Biochemist: This site on an ABM domain-containing protein from Actinomycetes mixes charged side chains with hydrophobic ones, largely along helices. How does a nanobody satisfy both?

The target: MVVFVNKLTLIGAAEDLESRYAKVAEYMRTRPGLVSYVLSRSQKDPSTYYNIAEWTDEESFRAALQEPEFRSRLDRLTGVIKGEPHLTEPVLRYDAAN

The starting nanobody: EVQLQASGGGFVQPGGSLRLSCAASGADLSNYWMGWFRQAPGKEREFVSAISTVKGVRHYYADSVKGRFTISRDNSKNTVYLQMNSLRAEDTATYYCAWWGVDDDGYLYTYWGQGTQVTVSS

Computed backbone of the complex, before any changes:
């Protein structure tokens, strides 16, 4: 289990980020090993977003990111965001059962 | 230092062919994704094709070039090729080769070659 945390600083239009990220998310939902994700916008700093994604393992995560389909969809975010990614190991975790 | 040298652009008539080359130096690229992007004036850069040898050779093509373009590589020359057949006016663009990987933090880093111009005109 790994948790990917990417701080996204908006350098273009917010509507471009949200629409183009939806295309990235559309791809990522088809990848083996993706457990969950959320794209969140900072309430106090609307130019800051966080992509938080949970993966079953690092190998699945790395395989998904290296695919040309991801590279192609990510390229459309050039000039819209600047990312600060961190791949993390969960230390504490709780899910309230649905 | 990874350096990518793109070449093989030129002028060609519609229906003609060109072969682009991307020679790499400064690293062993046998285990990475390499590919081509293109940008026409006033348009966003778009994906064209990619090739990988990680877990077998895989080839990817944008829908606009499927059946017309073929990507290949020669590991002995550390070079990737794009054979472009049945060229159309809308293929006119600057073509960039790229090499990419993912670091330990999940950052997708990309090295870009200099562009080579492809012009398809009567």
């Amino acid at each position: 289990m790994v948790v990917f945390v990417n701080k996204l600083t908006l350098i273009g239009a917010a509507e471009d980020l949200e629409s183009r990220y939806a295309k990235v998310a559309e791809y990522m939902r088809t990848r083996p090993g993706l457990v969950s994700y959320v794209l969140s916008r900072s309430q106090k700093d609307p130019s800051t977003y966080y992509n938080i994604a949970e993966w079953t393992d690092e190998e699945s995560f790395r395989a998904a990111l290296q695919e040309p389909e991801f590279r192609s969809r990510l390229d459309r975010l050039t000039g819209v965001i600047k990312g600060e990614p961190h791949l993390t190991e969960p230390v504490l975790r709780y899910d309230a059962a649905n | 230092e990874v350096q990518l040298q793109a070449s093989g652009g030129g002028f060609v008539q519609p229906g003609g062919s060109l072969r682009l080359s991307c020679a790499a130096s400064g690293a062993d690229l046998s285990n990475y994704w390499m590919g081509w992007f293109r940008q026409a004036p006033g348009k966003e850069r778009e994906f064209v094709s990619a090739i990988s040898t990680v877990k077998g050779v895989r080839h990817y093509y944008a829908d606009s070039v499927k059946g017309r373009f073929t990507i290949s590589r020669d590991n002995s020359k550390n070079t990737v090729y794009l054979q472009m057949n049945s060229l159309r006016a809308e293929d006119t663009a600057t073509y960039y080769c790229a090499w990419w990987g993912v670091d330990d933090d999940g950052y997708l880093y990309t090295y870009w070659g200099q562009g080579t111009q492809v012009t398809v005109s009567s």

Structural biologist: We can compare mutants, each against its parent, the best design so far. Every structure and effect here is computed, not measured. Numbering is sequential along each chain, with no antibody scheme, and swaps are always in the binder.

Biochemist: Is W100N+D104S neutral for binding?

Structural biologist: No, it's predicted to be highly detrimental. In CDR3, W100 lies against the target's P68 and R71 and hydrogen-bonds to the Q66 backbone, while D104 only grazes the target. The mutant has no reliable docking, plausibly because asparagine cannot replace that broad ring.

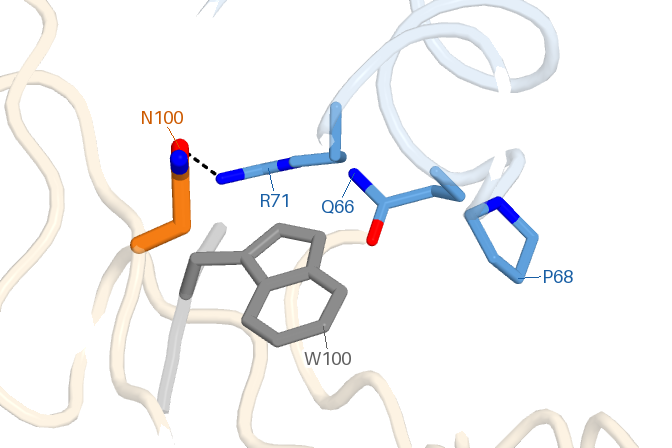
W100N beside the target's Q66, P68 and R71, with the old side chain gray, the new one orange and target residues blue. The close-ups each come from a single predicted structure, whose polar contacts are dashed; the discussion ignores those that don't recur across predictions.

Biochemist: Consider N31R+W33Y+D103G. Does it raise, lower or preserve binding?

Structural biologist: It raises predicted binding and becomes the parent. In CDR1, Y33 covers the target's Q66 and P68 as tryptophan did, and position 31 stays unengaged. G103 keeps the backbone bond to target R62. Framework residues gain contacts with the target's E67, S72 and R76, but no single swap can take credit.

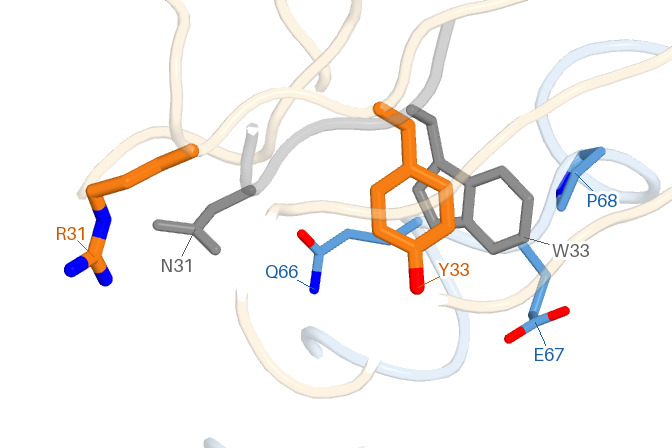
W33Y and N31R with the target's Q66, E67 and P68.

Biochemist: Tell me plainly whether R58E+V102L helps or harms.

Structural biologist: It harms predicted binding. R58 in CDR2 loses its salt bridge to the target's E67, which a glutamate would tend to repel. L102 reaches further than valine, to target F61, yet the pair still falls behind.

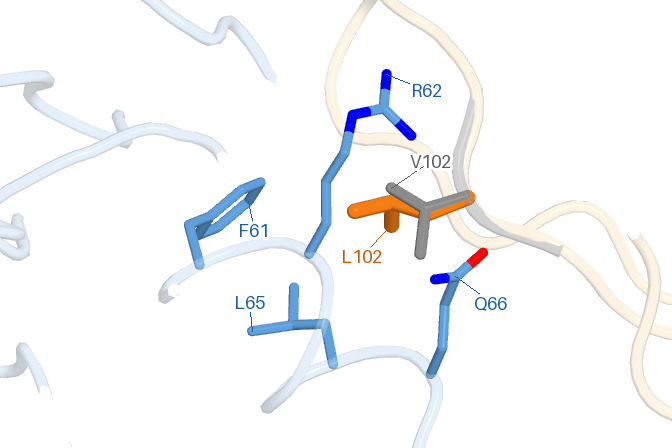
V102L with the target's F61, R62, L65 and Q66.

Biochemist: Is complex formation favoured or disfavoured by M34S+Y107E?

Structural biologist: Favoured in the prediction, so both carry forward. Position 34 makes no steady contact either way. E107 rests on the target's P85 as tyrosine did, and the binder's D105 now joins it. That modest difference leaves the gain largely unexplained.

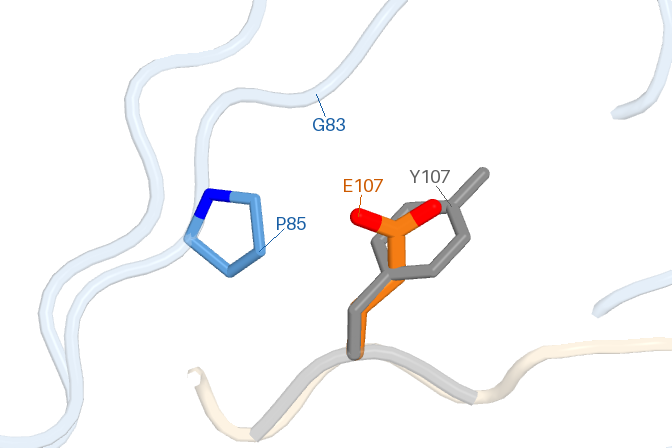
Y107E with the target's G83 and P85.

Biochemist: Does Y32F+S52G+E107Y leave binding unchanged?

Structural biologist: No, it's predicted to be detrimental. Positions 32 and 52 make no steady contact before or after. The restored tyrosine still meets the target's P85, but D105 loses that contact and L108 loses target R71. Glycine might also loosen CDR2.

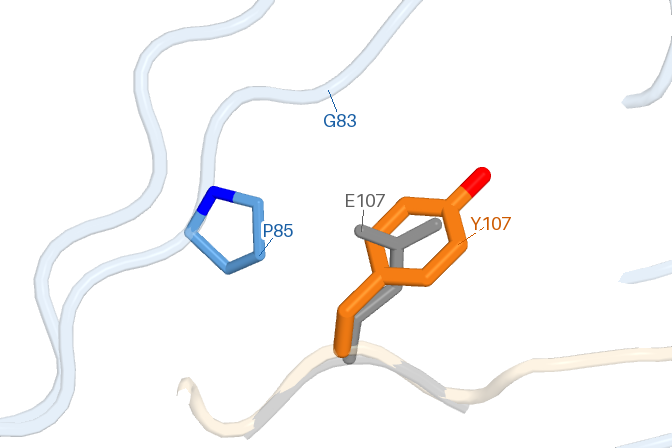
E107Y with the target's G83 and P85.

Biochemist: Consider Y33W+D104F. Which way does binding move?

Structural biologist: Sharply down, in the model. W33 keeps the same partners as tyrosine, but F104 trades a salt bridge with the target's R62 for a backbone bond, and framework contacts with target E67, R71 and S72 disappear. Losing the charge pair may contribute.

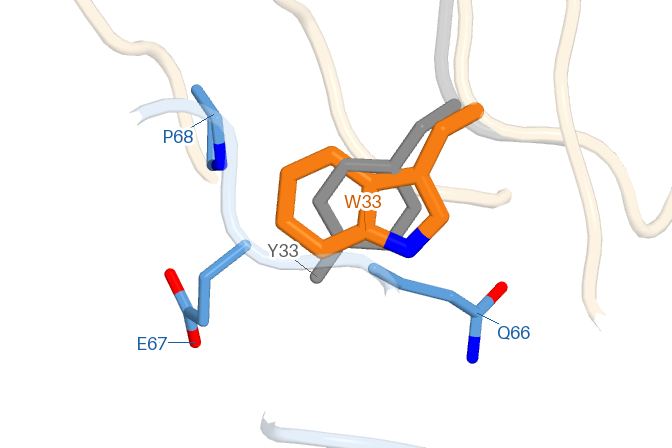
Y33W with the target's Q66, E67 and P68.

Biochemist: Does Y33E+R58W+E107D help or harm?

Structural biologist: It's predicted to harm badly, leaving no dependable placement. It removes the ring on the target's Q66 and P68, removes E67's salt-bridge partner, and shortens the side chain at P85. An acid near target E67 may add repulsion.

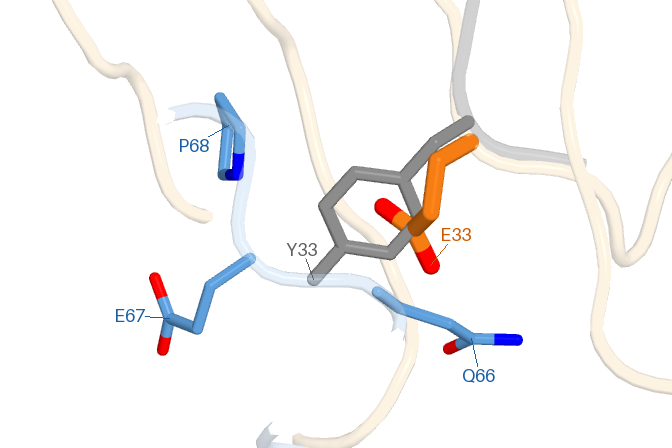
Y33E with the target's Q66, E67 and P68.

Biochemist: Is the complex favoured by V102H+D105V+E107L?

Structural biologist: Strongly disfavoured, by prediction. In the parent, V102 nestles against the target's R62, L65 and Q66, D105 pairs backbones with L87, and E107 touches P85. The model cannot settle on a complex for the mutant, so the culprit is unclear.

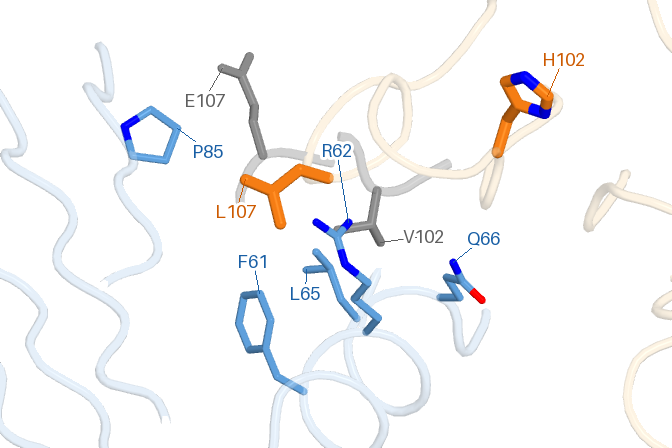
E107L and V102H with the target's F61, R62, L65, Q66 and P85.

Biochemist: Is A50V+L108P a neutral change?

Structural biologist: No, the predicted loss is large, with no convincing docking. A50 sits against the target's P68, where valine may crowd. L108 covers target F70, R71 and L74, and proline would shorten that reach while constraining the CDR3 backbone.

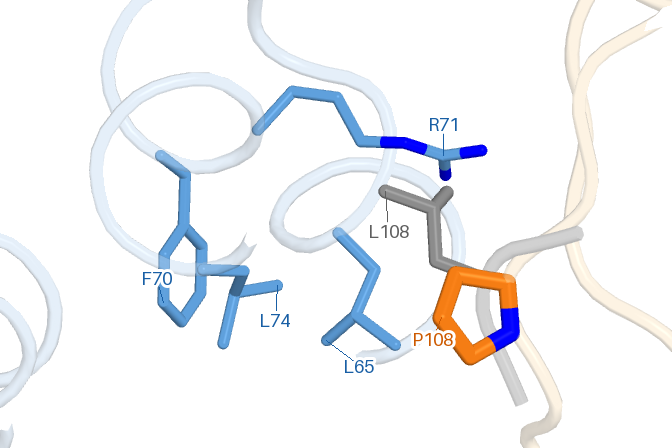
L108P with the target's L65, F70, R71 and L74.

Biochemist: Consider V102A+D105S+T110Y. Is binding raised, lowered or preserved?

Structural biologist: Greatly lowered, in the prediction. A102 keeps its backbone bond to the target's R62 but packs only against L65. S105 loses the backbone pairing with target L87. Y110 hydrogen-bonds to target D75 instead of R71. The new contacts apparently don't repay those losses.

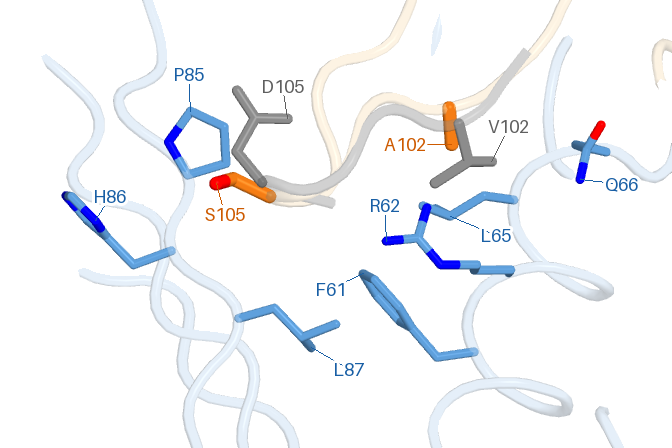
V102A and D105S with the target's F61, R62, L65, Q66, P85, H86 and L87.

Biochemist: Plainly, does L29F+R31G+Y109I help or harm?

Structural biologist: It helps predicted binding and becomes the parent. G31 gains a backbone hydrogen bond to the target's Q66. Positions 29 and 109 have no steady target contact before or after, so any contribution is probably through loop shape.

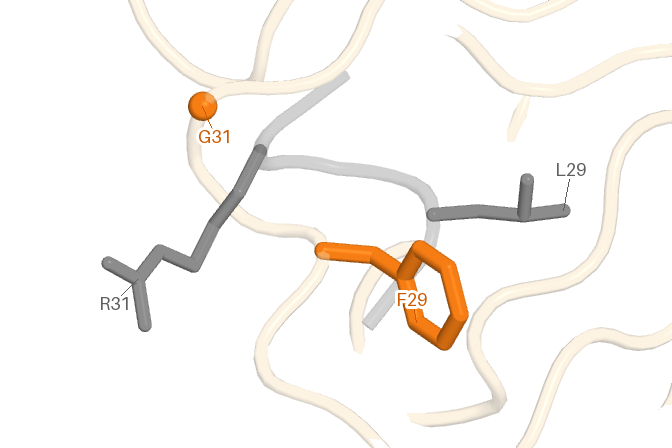
R31G and L29F, with no target residue close enough to draw.

Biochemist: Is complex formation favoured or disfavoured by V54P+V57P?

Structural biologist: Neither; the prediction is about the same, and the parent stays. Both CDR2 positions lack steady contact as valine or proline. W100 gains a backbone bond to the target's Q66, without evident benefit.

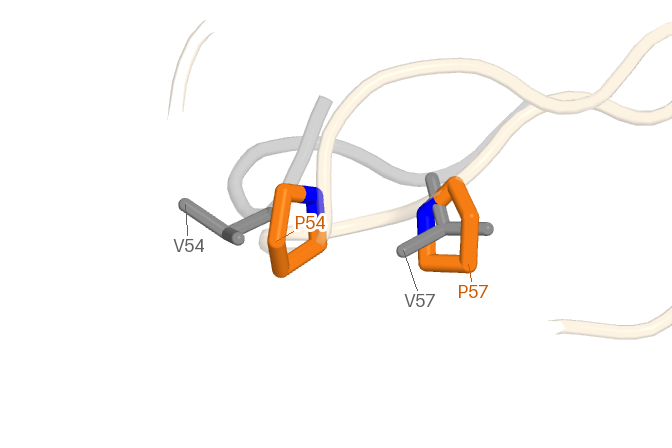
V54P and V57P, with no target residue near enough to show.

Biochemist: Is G31R+V54P neutral?

Structural biologist: Yes, about neutral in the model, so the parent is kept. P54 again stays clear of the target. R31 retains the backbone bond to target Q66, so that bond doesn't require glycine.

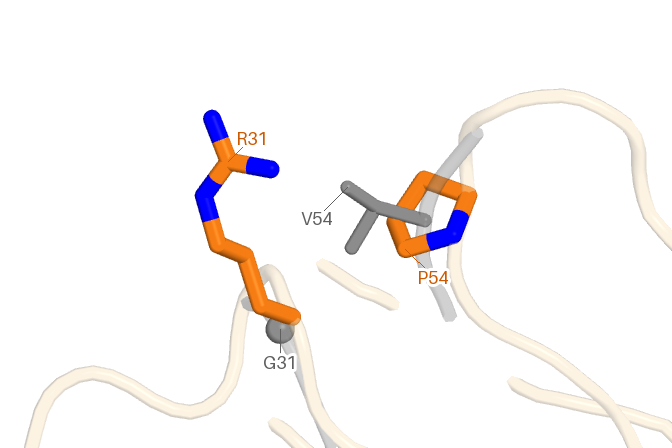
G31R and V54P, with no target residue within drawing range.

Biochemist: Consider T53S+W100D. What happens to binding?

Structural biologist: It's predicted to fall steeply, with no trustworthy complex. T53 only brushes the target's Q66, whereas W100 spans Q66, P68 and R71. Both mutants with a small polar residue at 100 lose their docking, suggesting the ring matters, though each carries a second swap.

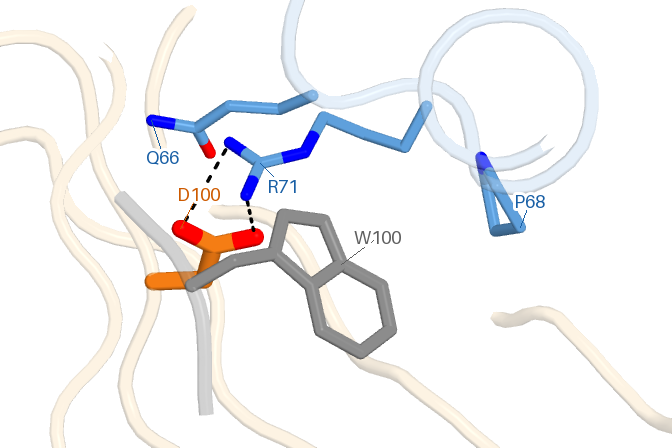
W100D with the target's Q66, P68 and R71.

Biochemist: Tell me whether R58A+V102M helps or harms.

Structural biologist: It harms greatly, by prediction. A58 cannot form the salt bridge to the target's E67. M102 reaches target F61 but loses valine's backbone bond to R62, and G31's bond to Q66 goes too. Again, a longer side chain at 102 doesn't rescue a mutant lacking R58.

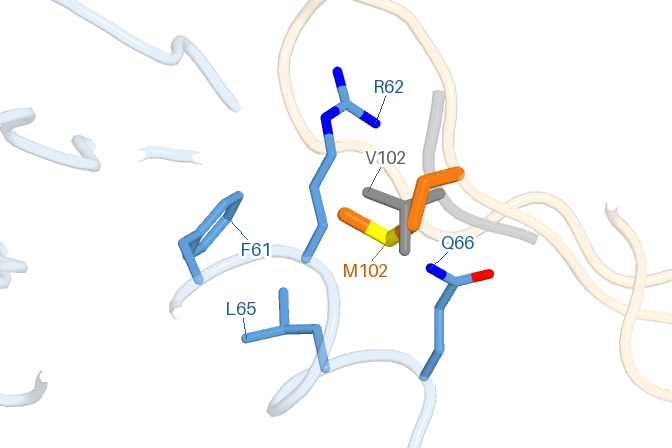
V102M with the target's F61, R62, L65 and Q66.

Biochemist: Does G101N+D105Y favour or disfavour the complex?

Structural biologist: It favours the modelled complex, and both swaps carry forward. N101 hydrogen-bonds to the target's Q66, which glycine only skimmed. Y105 keeps the backbone pairing with target L87 and lies against P85, as E107 loses its hold there. Amide with amide and ring with proline are both sensible matches, and either could explain the gain.

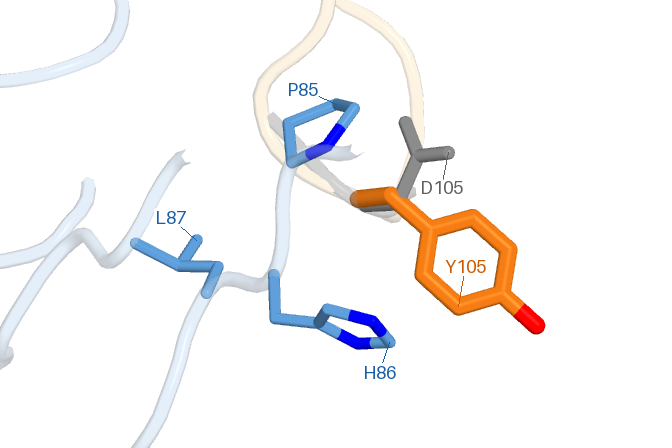
D105Y with the target's P85, H86 and L87.

Biochemist: Is Y105F+L108D neutral for binding?

Structural biologist: No, it's predicted to be detrimental. F105 keeps the pairing with the target's L87 but leaves P85. D108 gains a salt bridge to target R71 and still touches L74, but gives up F70. A charge may be a poor substitute for leucine on that hydrophobic patch.

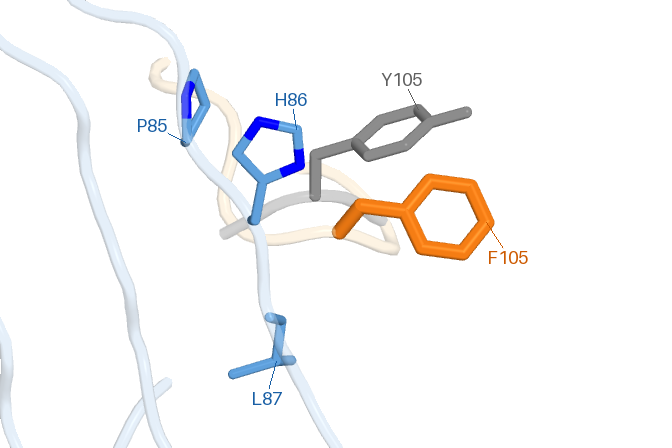
Y105F with the target's P85, H86 and L87.

Biochemist: Consider E107F+T110M. Does it raise or lower binding?

Structural biologist: It lowers predicted binding considerably. Position 107 goes from grazing the target's P85 to no steady contact. M110 loses threonine's hydrogen bond and most of its packing with target R71, and the binder's F37 loses R71 too. That suggests a small hydroxyl side chain suits position 110.

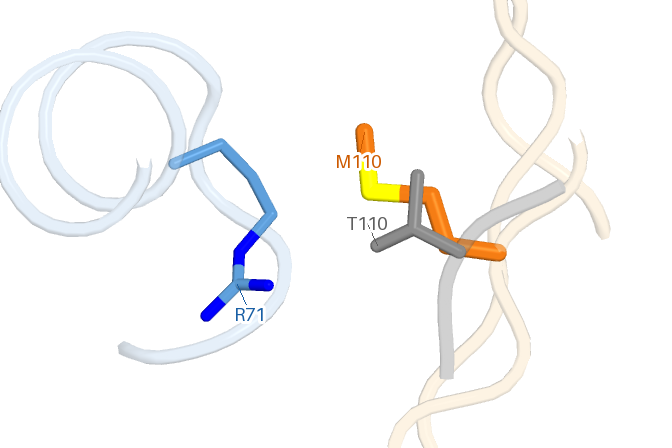
T110M with the target's R71.

Biochemist: Does Y33I+N101I help or harm?

Structural biologist: It harms, in the prediction. I33 keeps the target's Q66 but loses P68, and I101 cannot make asparagine's hydrogen bond to Q66. G31 and W100 also lose contacts there, so this surface seems to prefer a ring and a polar partner.

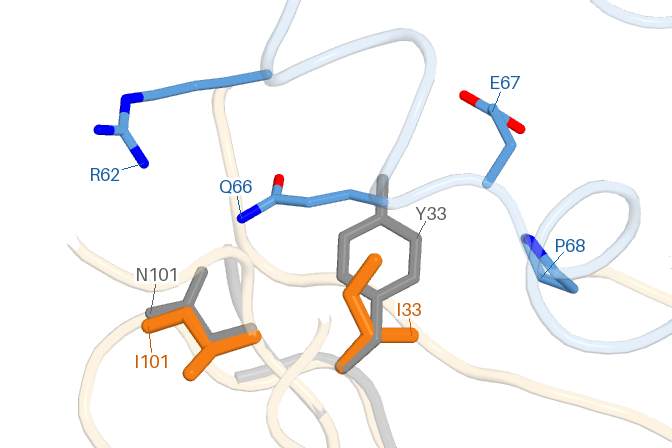
Y33I and N101I with the target's R62, Q66, E67 and P68.

Biochemist: Which design comes out best overall?

Structural biologist: The one carrying L29F+N31G+W33Y+M34S+G101N+D103G+D105Y+Y107E+Y109I relative to the start. Its predicted binding is far better, and its interface is modelled with confidence.

Its sequence: EVQLQASGGGFVQPGGSLRLSCAASGADFSGYYSGWFRQAPGKEREFVSAISTVKGVRHYYADSVKGRFTISRDNSKNTVYLQMNSLRAEDTATYYCAWWNVGDYGELITYWGQGTQVTVSS

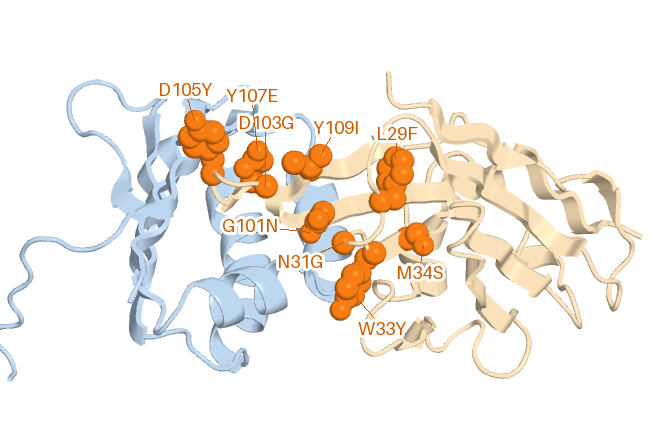
The final complex, target pale blue and binder pale orange, with side chains that differ from the start as orange spheres.

Biochemist: So what does this target want from a binder?

Structural biologist: The predictions favour aromatic cover over the target's Q66 and P68, from binder W100 and Y33, with F47, Y60 and a small A50 also around the proline. Q66 takes hydrogen bonds from N101, W100 and the backbone at 31. The binder's V102 fits beside target L65, L108 covers F70 and L74, and T110 bonds to R71. Y105 rests on target P85 while its backbone pairs with L87.

Around these sit complementary charges: binder R58 with target E67, R45 with D75, and E44 with R76. Binder positions 54 and 57 tolerate proline.

The predictions argue against small polar residues at 100, losing the ring at 33 or the arginine at 58, proline or aspartate at 108, and bulk at 110. Since every mutant combines swaps, these preferences remain inferences.